Minibinder variants against replication factor A protein 3

A phenylalanine one residue from the C terminus of the target, replication factor A protein 3 from Petrosaviidae, marks this binding site. It belongs to a helical patch rich in phenylalanine and leucine, and the site continues across strands and loops that carry several charged side chains.

Target sequence: MDTSSPAAIVNGEILNKFVGRRVRTVVQVQRNEGGMVFGQSTDGHQLTIKSAMDIPVSHFMEVYGIAEHNQTIRAEVCTDFGPNFDAKAFDGLCKLANDKFKHLFL

The binder has 79 residues in a three-helix fold and starts as: NRPYPTPEEDARFYMSAYLVALRALLRELDAAGGDEEARARLEELIADVRRLIELYAAHGIGPLPVSEAEFLRQVAERQ

Structure prediction before any mutation:
Amino acid sequence: MDTSSPAAIVNGEILNKFVGRRVRTVVQVQRNEGGMVFGQSTDGHQLTIKSAMDIPVSHFMEVYGIAEHNQTIRAEVCTDFGPNFDAKAFDGLCKLANDKFKHLFL
Amino acid sequence: NRPYPTPEEDARFYMSAYLVALRALLRELDAAGGDEEARARLEELIADVRRLIELYAAHGIGPLPVSEAEFLRQVAERQ
Repeated sequence: MDTSSPAAIVNGEILNKFVGRRVRTVVQVQRNEGGMVFGQSTDGHQLTIKSAMDIPVSHFMEVYGIAEHNQTIRAEVCTDFGPNFDAKAFDGLCKLANDKFKHLFL
Repeated sequence: NRPYPTPEEDARFYMSAYLVALRALLRELDAAGGDEEARARLEELIADVRRLIELYAAHGIGPLPVSEAEFLRQVAERQ
């Protein structure tokens, strides 16, 4: 485990490459159930967020947490970004962080 | 002593990195000349990065309290 690195910025497409690592991502909330959020990543994948806070349906939530199998994240911090969030901008940033500027984000 | 940054330190690291990326993209745009496709792609990406920076700032997340030179030195030390 690399404990000195920042969390990997991911979308749903690449989340499975980071199982066991801390990740930062954004989901649009589709459903809340008992400390779990079911949401859609900025690139359209279904994600499950464990230990999440209760955030209104259709709001975007930034999740900082540990990636697990099956498109799941165990949340450590959730932040409510509200109903208006530019999902395309976030996906672009994920591409930057994993390609052109990966020396900054690793 | 921390083998792992706190969630706030992690967020501020990313804000600093986004600002560095923004400045690099602006330099690329200036250098693109008459390549209209490259300029359009860069302008769209620059706008996207600016919006995310503004959202982070609206949630109280600013860059690390260091100069860009010091930030880049810290990045180099991590790897």

Every effect described here comes from a computed assessment of a predicted structure, and none has been confirmed by experiment. Each round mutates the incumbent, meaning the best design so far.

Round 1 makes Y4E in the binder's opening loop, where Tyr4 lies against target Thr3 and hydrogen bonds to target Arg22. The variant is predicted to bind more weakly and is set aside. It cannot be placed reliably on the target, so the loss of ring packing is only a possible cause.

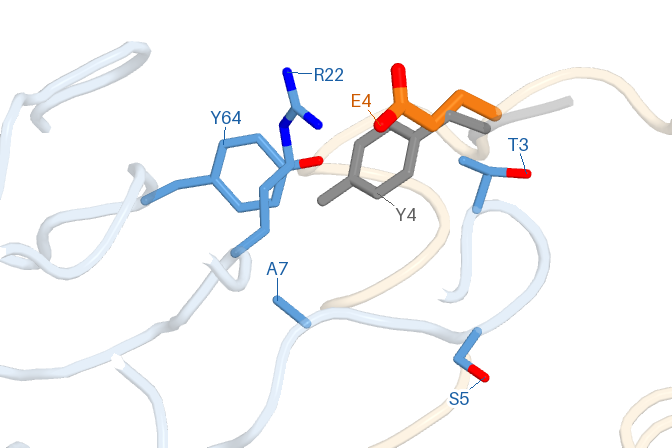
Y4E laid onto the earlier pose, with the old side chain gray, the new one orange and target residues, including Thr3 and Arg22, blue. Throughout, dashed lines are the polar contacts of just the one model drawn; the text counts only contacts that most of the models share.

Round 2 makes L45Q in helix 2, at a leucine touching target Leu96. Predicted affinity is higher, and the variant becomes the incumbent. Gln45 keeps that contact. With target Lys100 nearby, a side chain that packs with its stem and ends in a polar group may suit this spot.

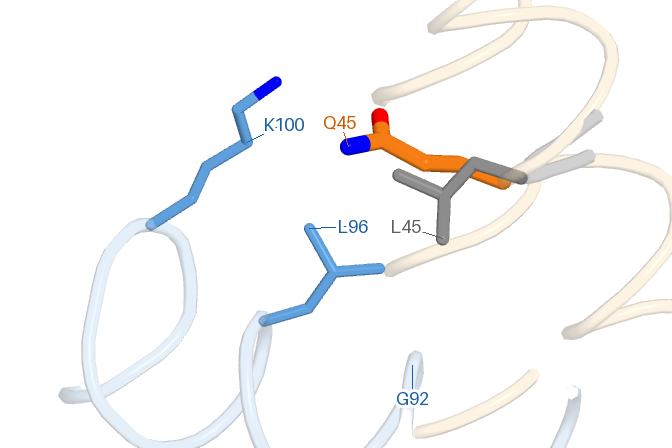
L45Q beside target Gly92, Leu96 and Lys100.

Round 3 tries P7V in helix 1. Pro7 rests on target Tyr64 and Val77, and its backbone hydrogen bonds to target Arg24. Predicted affinity is about the same, so the incumbent stays. Val7 keeps the packing without the hydrogen bond, which suggests that another compact nonpolar residue can serve here.

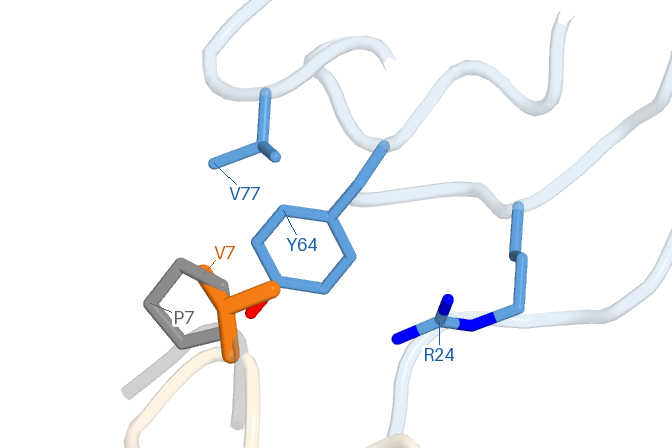
P7V with target Arg24, Tyr64 and Val77.

Round 4 introduces A21R where helix 1 meets target Phe101. The variant is expected to be a much weaker binder and is dropped. No dependable binding mode emerges. A long, charged arginine probably cannot fit where a methyl group sits against an aromatic ring.

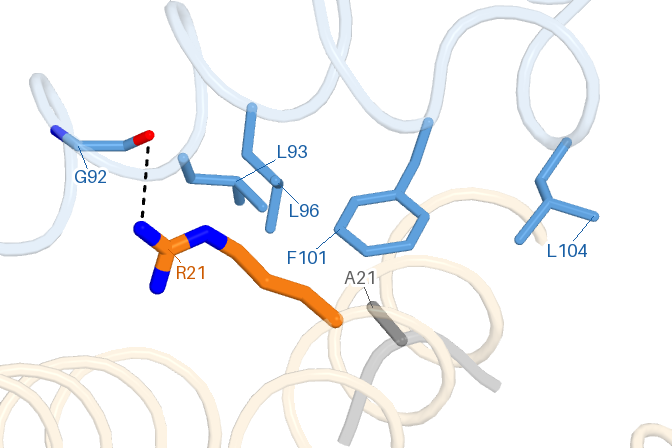
A21R among target Leu93, Leu96, Phe101 and Leu104.

Round 5 pairs D48S in helix 2 with L72R in helix 3. Asp48 touches target Ala89, while Leu72 only grazes target Leu104. Predicted binding is essentially unchanged, and neither mutation is kept. Ser48 still meets Ala89, and Arg72 finds no consistent partner. In this design, neither original side chain appears essential.

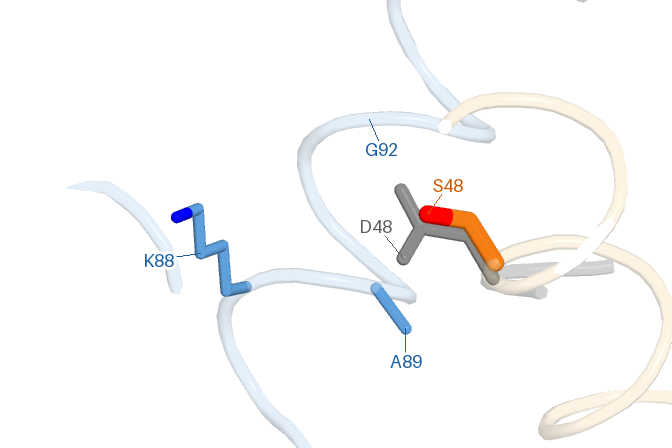
D48S facing target Lys88, Ala89 and Gly92.

Round 6 makes F71M in helix 3, at a residue in marginal contact with target Leu104. Predicted affinity is lower, so Phe71 stays. The variant's placement is uncertain, and so slight a contact hardly explains the result. The ring may instead support the binder's own fold.

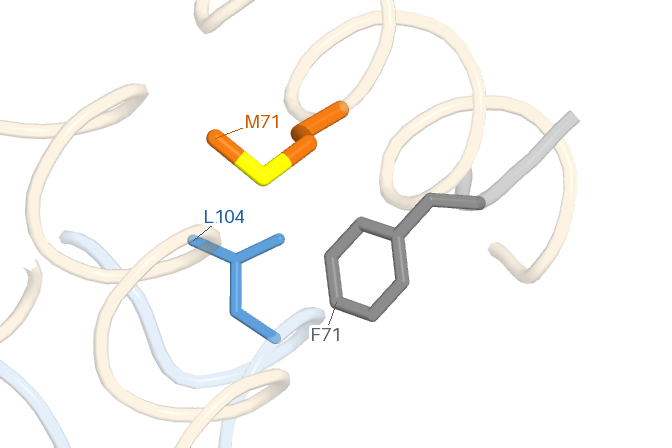
F71M laid onto the earlier pose, near target Leu104.

Round 7 combines D10Y and E28L in helix 1. Asp10 touches target Pro6 and Tyr64, hydrogen bonds to the backbone of target Ala7 and forms a salt bridge with target Arg24. Glu28 pairs with target Lys100. The variant is predicted to bind far more weakly and is discarded. Its complex is poorly defined. Removing acids that face basic target residues is a likely cause, though the two mutations cannot be judged separately.

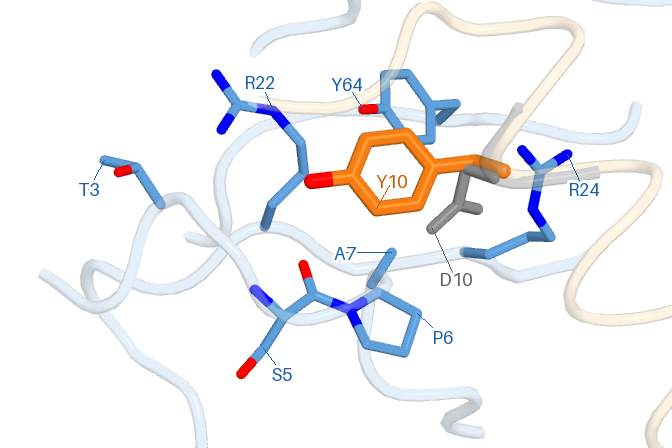
D10Y laid onto the earlier pose, with target Pro6, Ala7, Arg24 and Tyr64.

Round 8 brings A11Y and V20L to helix 1, where Ala11 brushes target Arg24 and Val20 sits against target Leu104. A weaker binder is expected, and the incumbent stands. The variant has no trustworthy docked position. Both side chains grow, so either might crowd the interface.

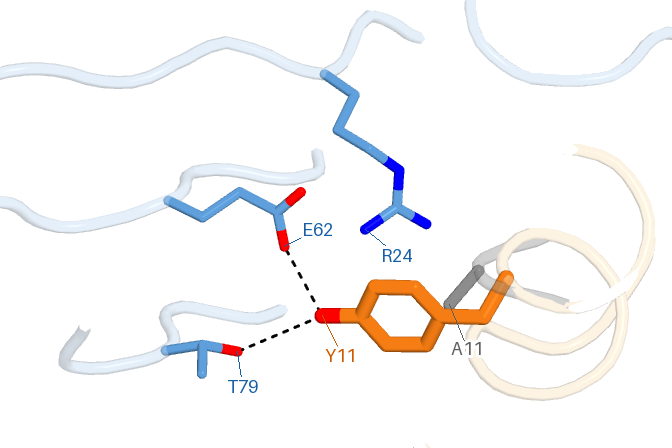
A11Y near target Arg24, Glu62 and Thr79.

Round 9 makes L55T in helix 2, where the leucine contacts target Phe81 and Phe85. The variant is predicted to bind much more tightly and takes over as incumbent. Thr55 touches the same rings. Elsewhere, binder Tyr14 gains a hydrogen bond to the backbone of target Phe105, binder Tyr56 packs against target Glu62, and binder Arg78 trades the backbone of target Ser4 for that of His103. The smaller residue may let the binder settle more closely.

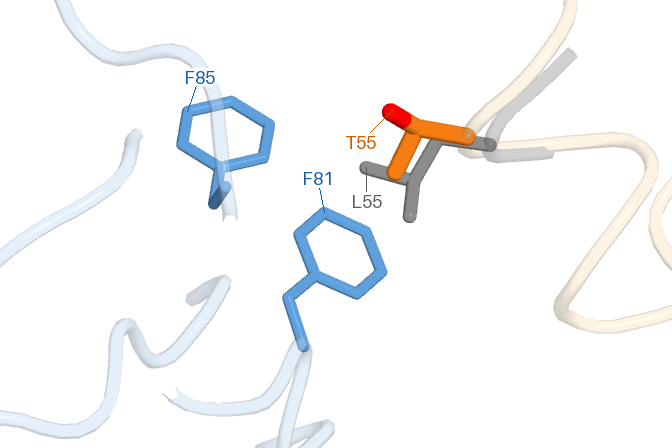
L55T against target Phe81 and Phe85.

Round 10 tries Y4P. In this incumbent, Tyr4 lies against target Arg22 and Tyr64 and hydrogen bonds to the latter. Predicted affinity is lower, and the tyrosine is retained. Pro4 merely skims target Thr3 and Ser4, probably because it lacks the reach and the hydroxyl of tyrosine.

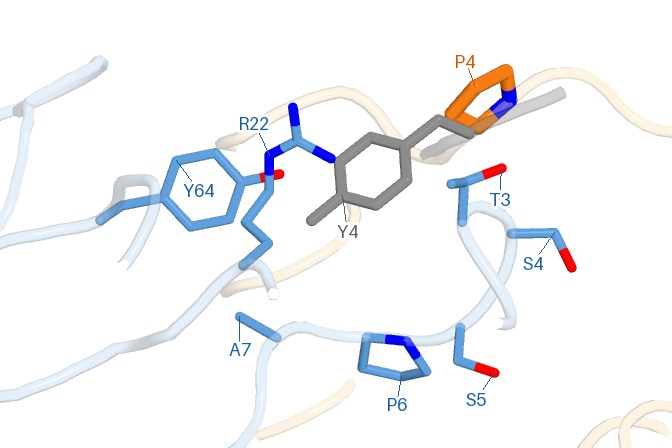
Y4P with target Thr3, Ser4, Arg22 and Tyr64.

Round 11 joins D48E with R78F. Asp48 rests on target Ala89, while Arg78 in helix 3 touches target Pro6 and hydrogen bonds to the target backbone at His103 and Leu104. Predicted affinity is far lower, and both mutations are dropped. No reliable arrangement is found. Phenylalanine cannot make arginine's hydrogen bonds, but the longer acid could equally be responsible.

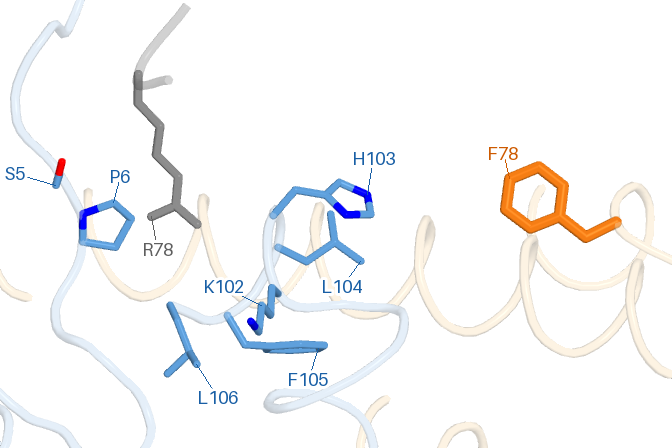
R78F laid onto the earlier pose, near target Pro6, His103 and Leu104.

Round 12 puts F13K into helix 1, replacing a ring that leans on target Pro6. The variant is expected to be a far weaker binder and is not kept. Lys13 still touches Pro6 and hydrogen bonds to the backbone of target Ser4, but neighbouring binder Tyr14 loses its bonds to the target backbone at Ala7 and Phe105. A charge in this nonpolar contact may disturb how the helix sits.

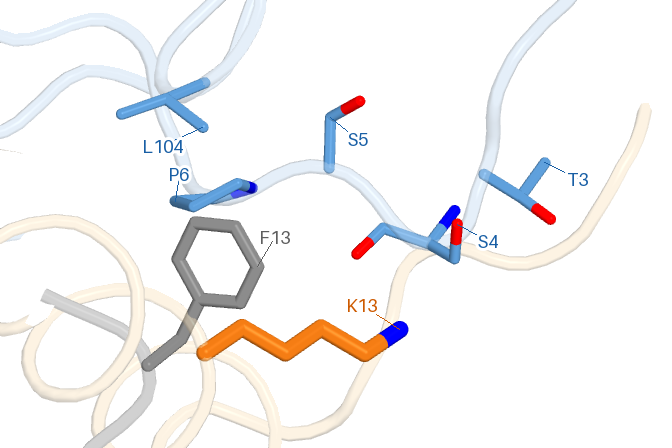
F13K beside target Ser4, Pro6 and Leu104.

Round 13 applies A21R to the current incumbent, whose Ala21 still faces target Phe101. The variant is predicted to bind much more weakly and is rejected. Again it has no settled position, which supports the idea that there is too little room for arginine.

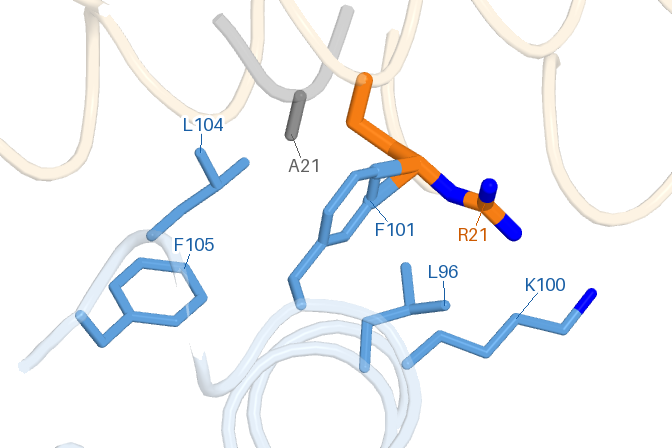
A21R with target Leu96, Lys100, Phe101 and Phe105.

Round 14 revisits Y4E, now replacing a tyrosine that contacts target Arg22 and Tyr64. Predicted affinity is lower, leaving the incumbent in place. Glu4 touches target Thr3 and forms a salt bridge with Arg22, while binder Tyr14 and Arg78 lose hydrogen bonds near the target's C terminus. The charge pair apparently does not make up for the ring.

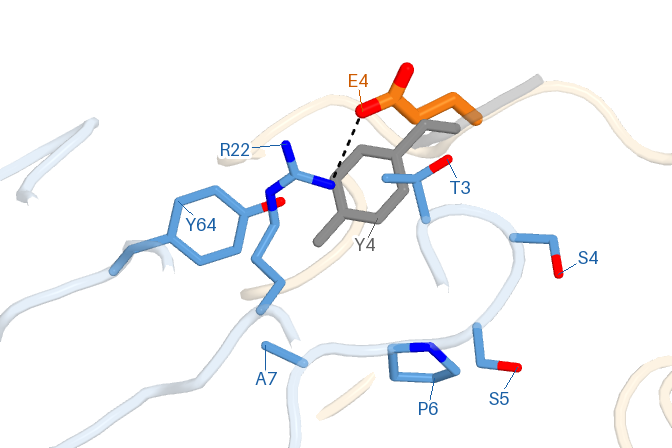
Y4E near target Thr3, Arg22 and Tyr64.

Round 15 makes Q79L at the binder's C terminus, which has only a glancing contact with target His103. A much weaker binder is expected, so Gln79 stays. Leu79 has no stable partner, binder His59 loses its hydrogen bond to the backbone of target Asp80, and binder Arg78 leaves target Pro6. The local contacts do not explain so large an effect.

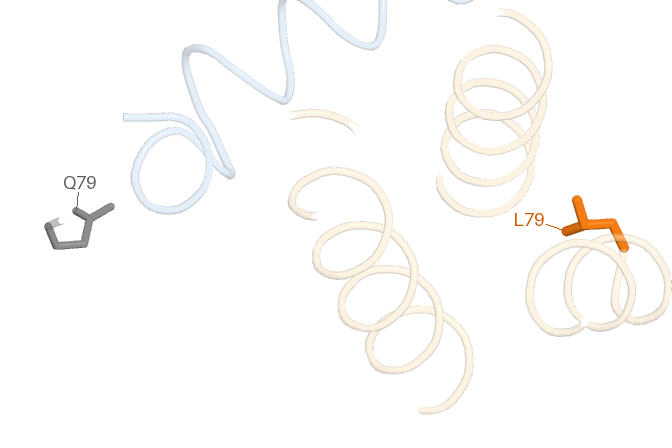
Q79L with the old binder laid onto the new pose and no target residue close enough to draw.

Round 16 makes Y18M in helix 1, where the tyrosine lies against target Leu93 and Phe105. Predicted affinity is much higher, making this the incumbent. Met18 keeps both partners. Binder Phe13, Tyr14 and Ala17 gain packing with target Phe105, Leu93 and Leu104 respectively, although hydrogen bonds to target Arg24 and Ala7 are lost. A slimmer, flexible side chain plausibly fits the hydrophobic patch better and lets its neighbours close in.

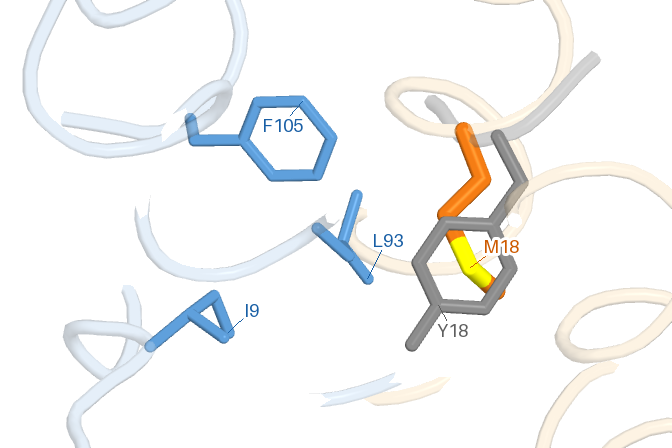
Y18M with target Ile9, Leu93 and Phe105.

Round 17 combines Y14V in helix 1 with L52I in helix 2. Tyr14 touches target Ile9, Arg24, Leu93 and Phe105, and Leu52 sits among target Phe85, Ala89, Phe90 and Leu93. The variant is predicted to bind more tightly, and both mutations are carried forward. Val14 retains only Ile9, Ile52 keeps the leucine's partners, and the backbone of binder Pro7 regains its bond to Arg24. The helices may fit a little differently, but neither mutation can be credited alone.

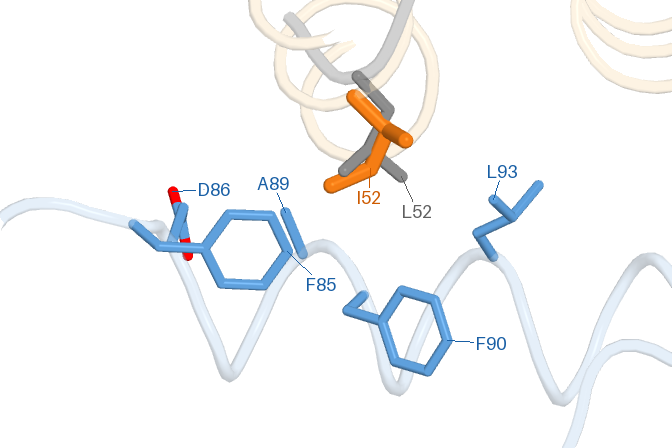
L52I among target Phe85, Ala89, Phe90 and Leu93.

Round 18 tests D48E by itself. Asp48 now forms a salt bridge with target Lys88 and lies against target Ala89 and Gly92. Predicted affinity is far lower, and aspartate is retained. Glu48 makes only faint contact with Gly92. Since serine is tolerated in an earlier design, length seems to matter more than charge. This mutation could also account for round 11, which leaves the effect of R78F unknown.

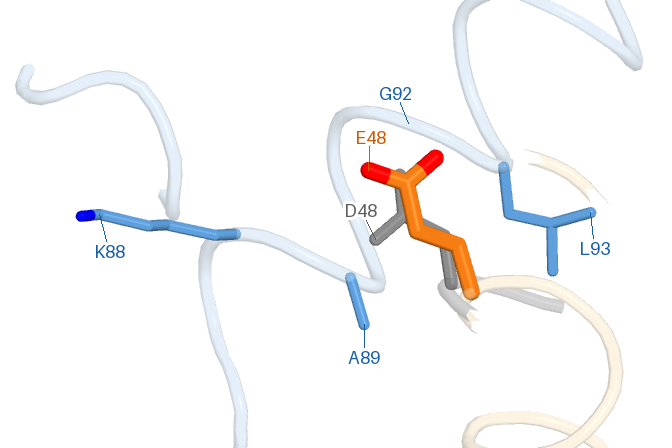
D48E facing target Lys88, Ala89, Gly92 and Leu93.

Round 19 makes H59L in helix 2, where the histidine touches target Phe81 and hydrogen bonds to the backbone of target Asp80. The variant is predicted to bind far more weakly and is set aside. Leu59 packs against target Phe81 and Phe85, but the binder shifts and its Pro7 loses target Arg24, Tyr64 and Val77. The histidine's hydrogen bond probably helps hold the binder in register.

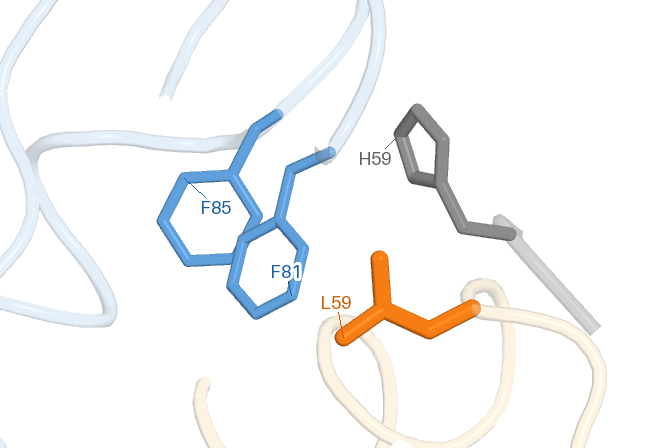
H59L with the old binder laid onto the new pose, beside target Phe81 and Phe85.

The best design of the series is the round 17 variant, which carries Y14V, Y18M, L45Q, L52I and L55T. Its interface is modelled with confidence, and it is predicted to bind much more tightly than the start. Its sequence is: NRPYPTPEEDARFVMSAMLVALRALLRELDAAGGDEEARARLEEQIADVRRIIETYAAHGIGPLPVSEAEFLRQVAERQ

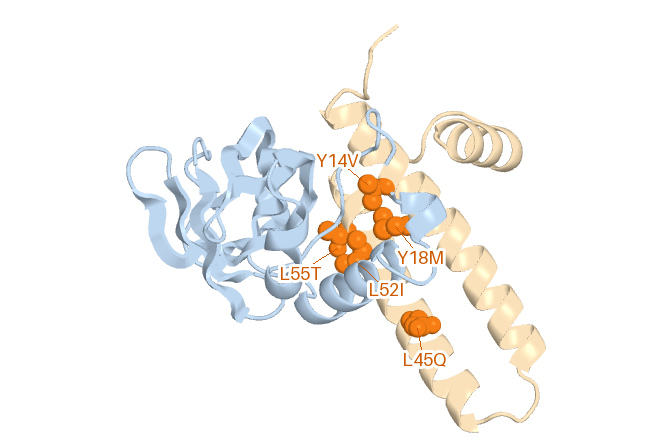
The whole final complex, with the target pale blue, the binder pale orange and the side chains that differ from the start as orange spheres.

Against this target, the predictions favor a nonpolar, modestly sized face on helix 1. Binder Ala21 meets target Phe101, binder Ala17 and Val20 meet target Leu104, and binder Met18 does better than tyrosine against target Leu93 and Phe105. On helix 2, they prefer threonine to leucine at position 55, against target Phe81 and Phe85, and glutamine to leucine at position 45, beside target Leu96. Binder Val14 and Ile52 are supported only as a pair.

Around this core, the favored design keeps polar anchors. Binder Asp10, Glu28 and Asp48 pair with target Arg24, Lys100 and Lys88 respectively, while binder His59 and Arg78 hydrogen bond to the target backbone. Of these, only Asp48 and His59 are tested alone. The predictions argue against arginine at binder position 21, lysine at 13, glutamate at 48 and leucine at 59. They also favor keeping binder Tyr4, Phe71 and Gln79, even though these lie outside the main interface.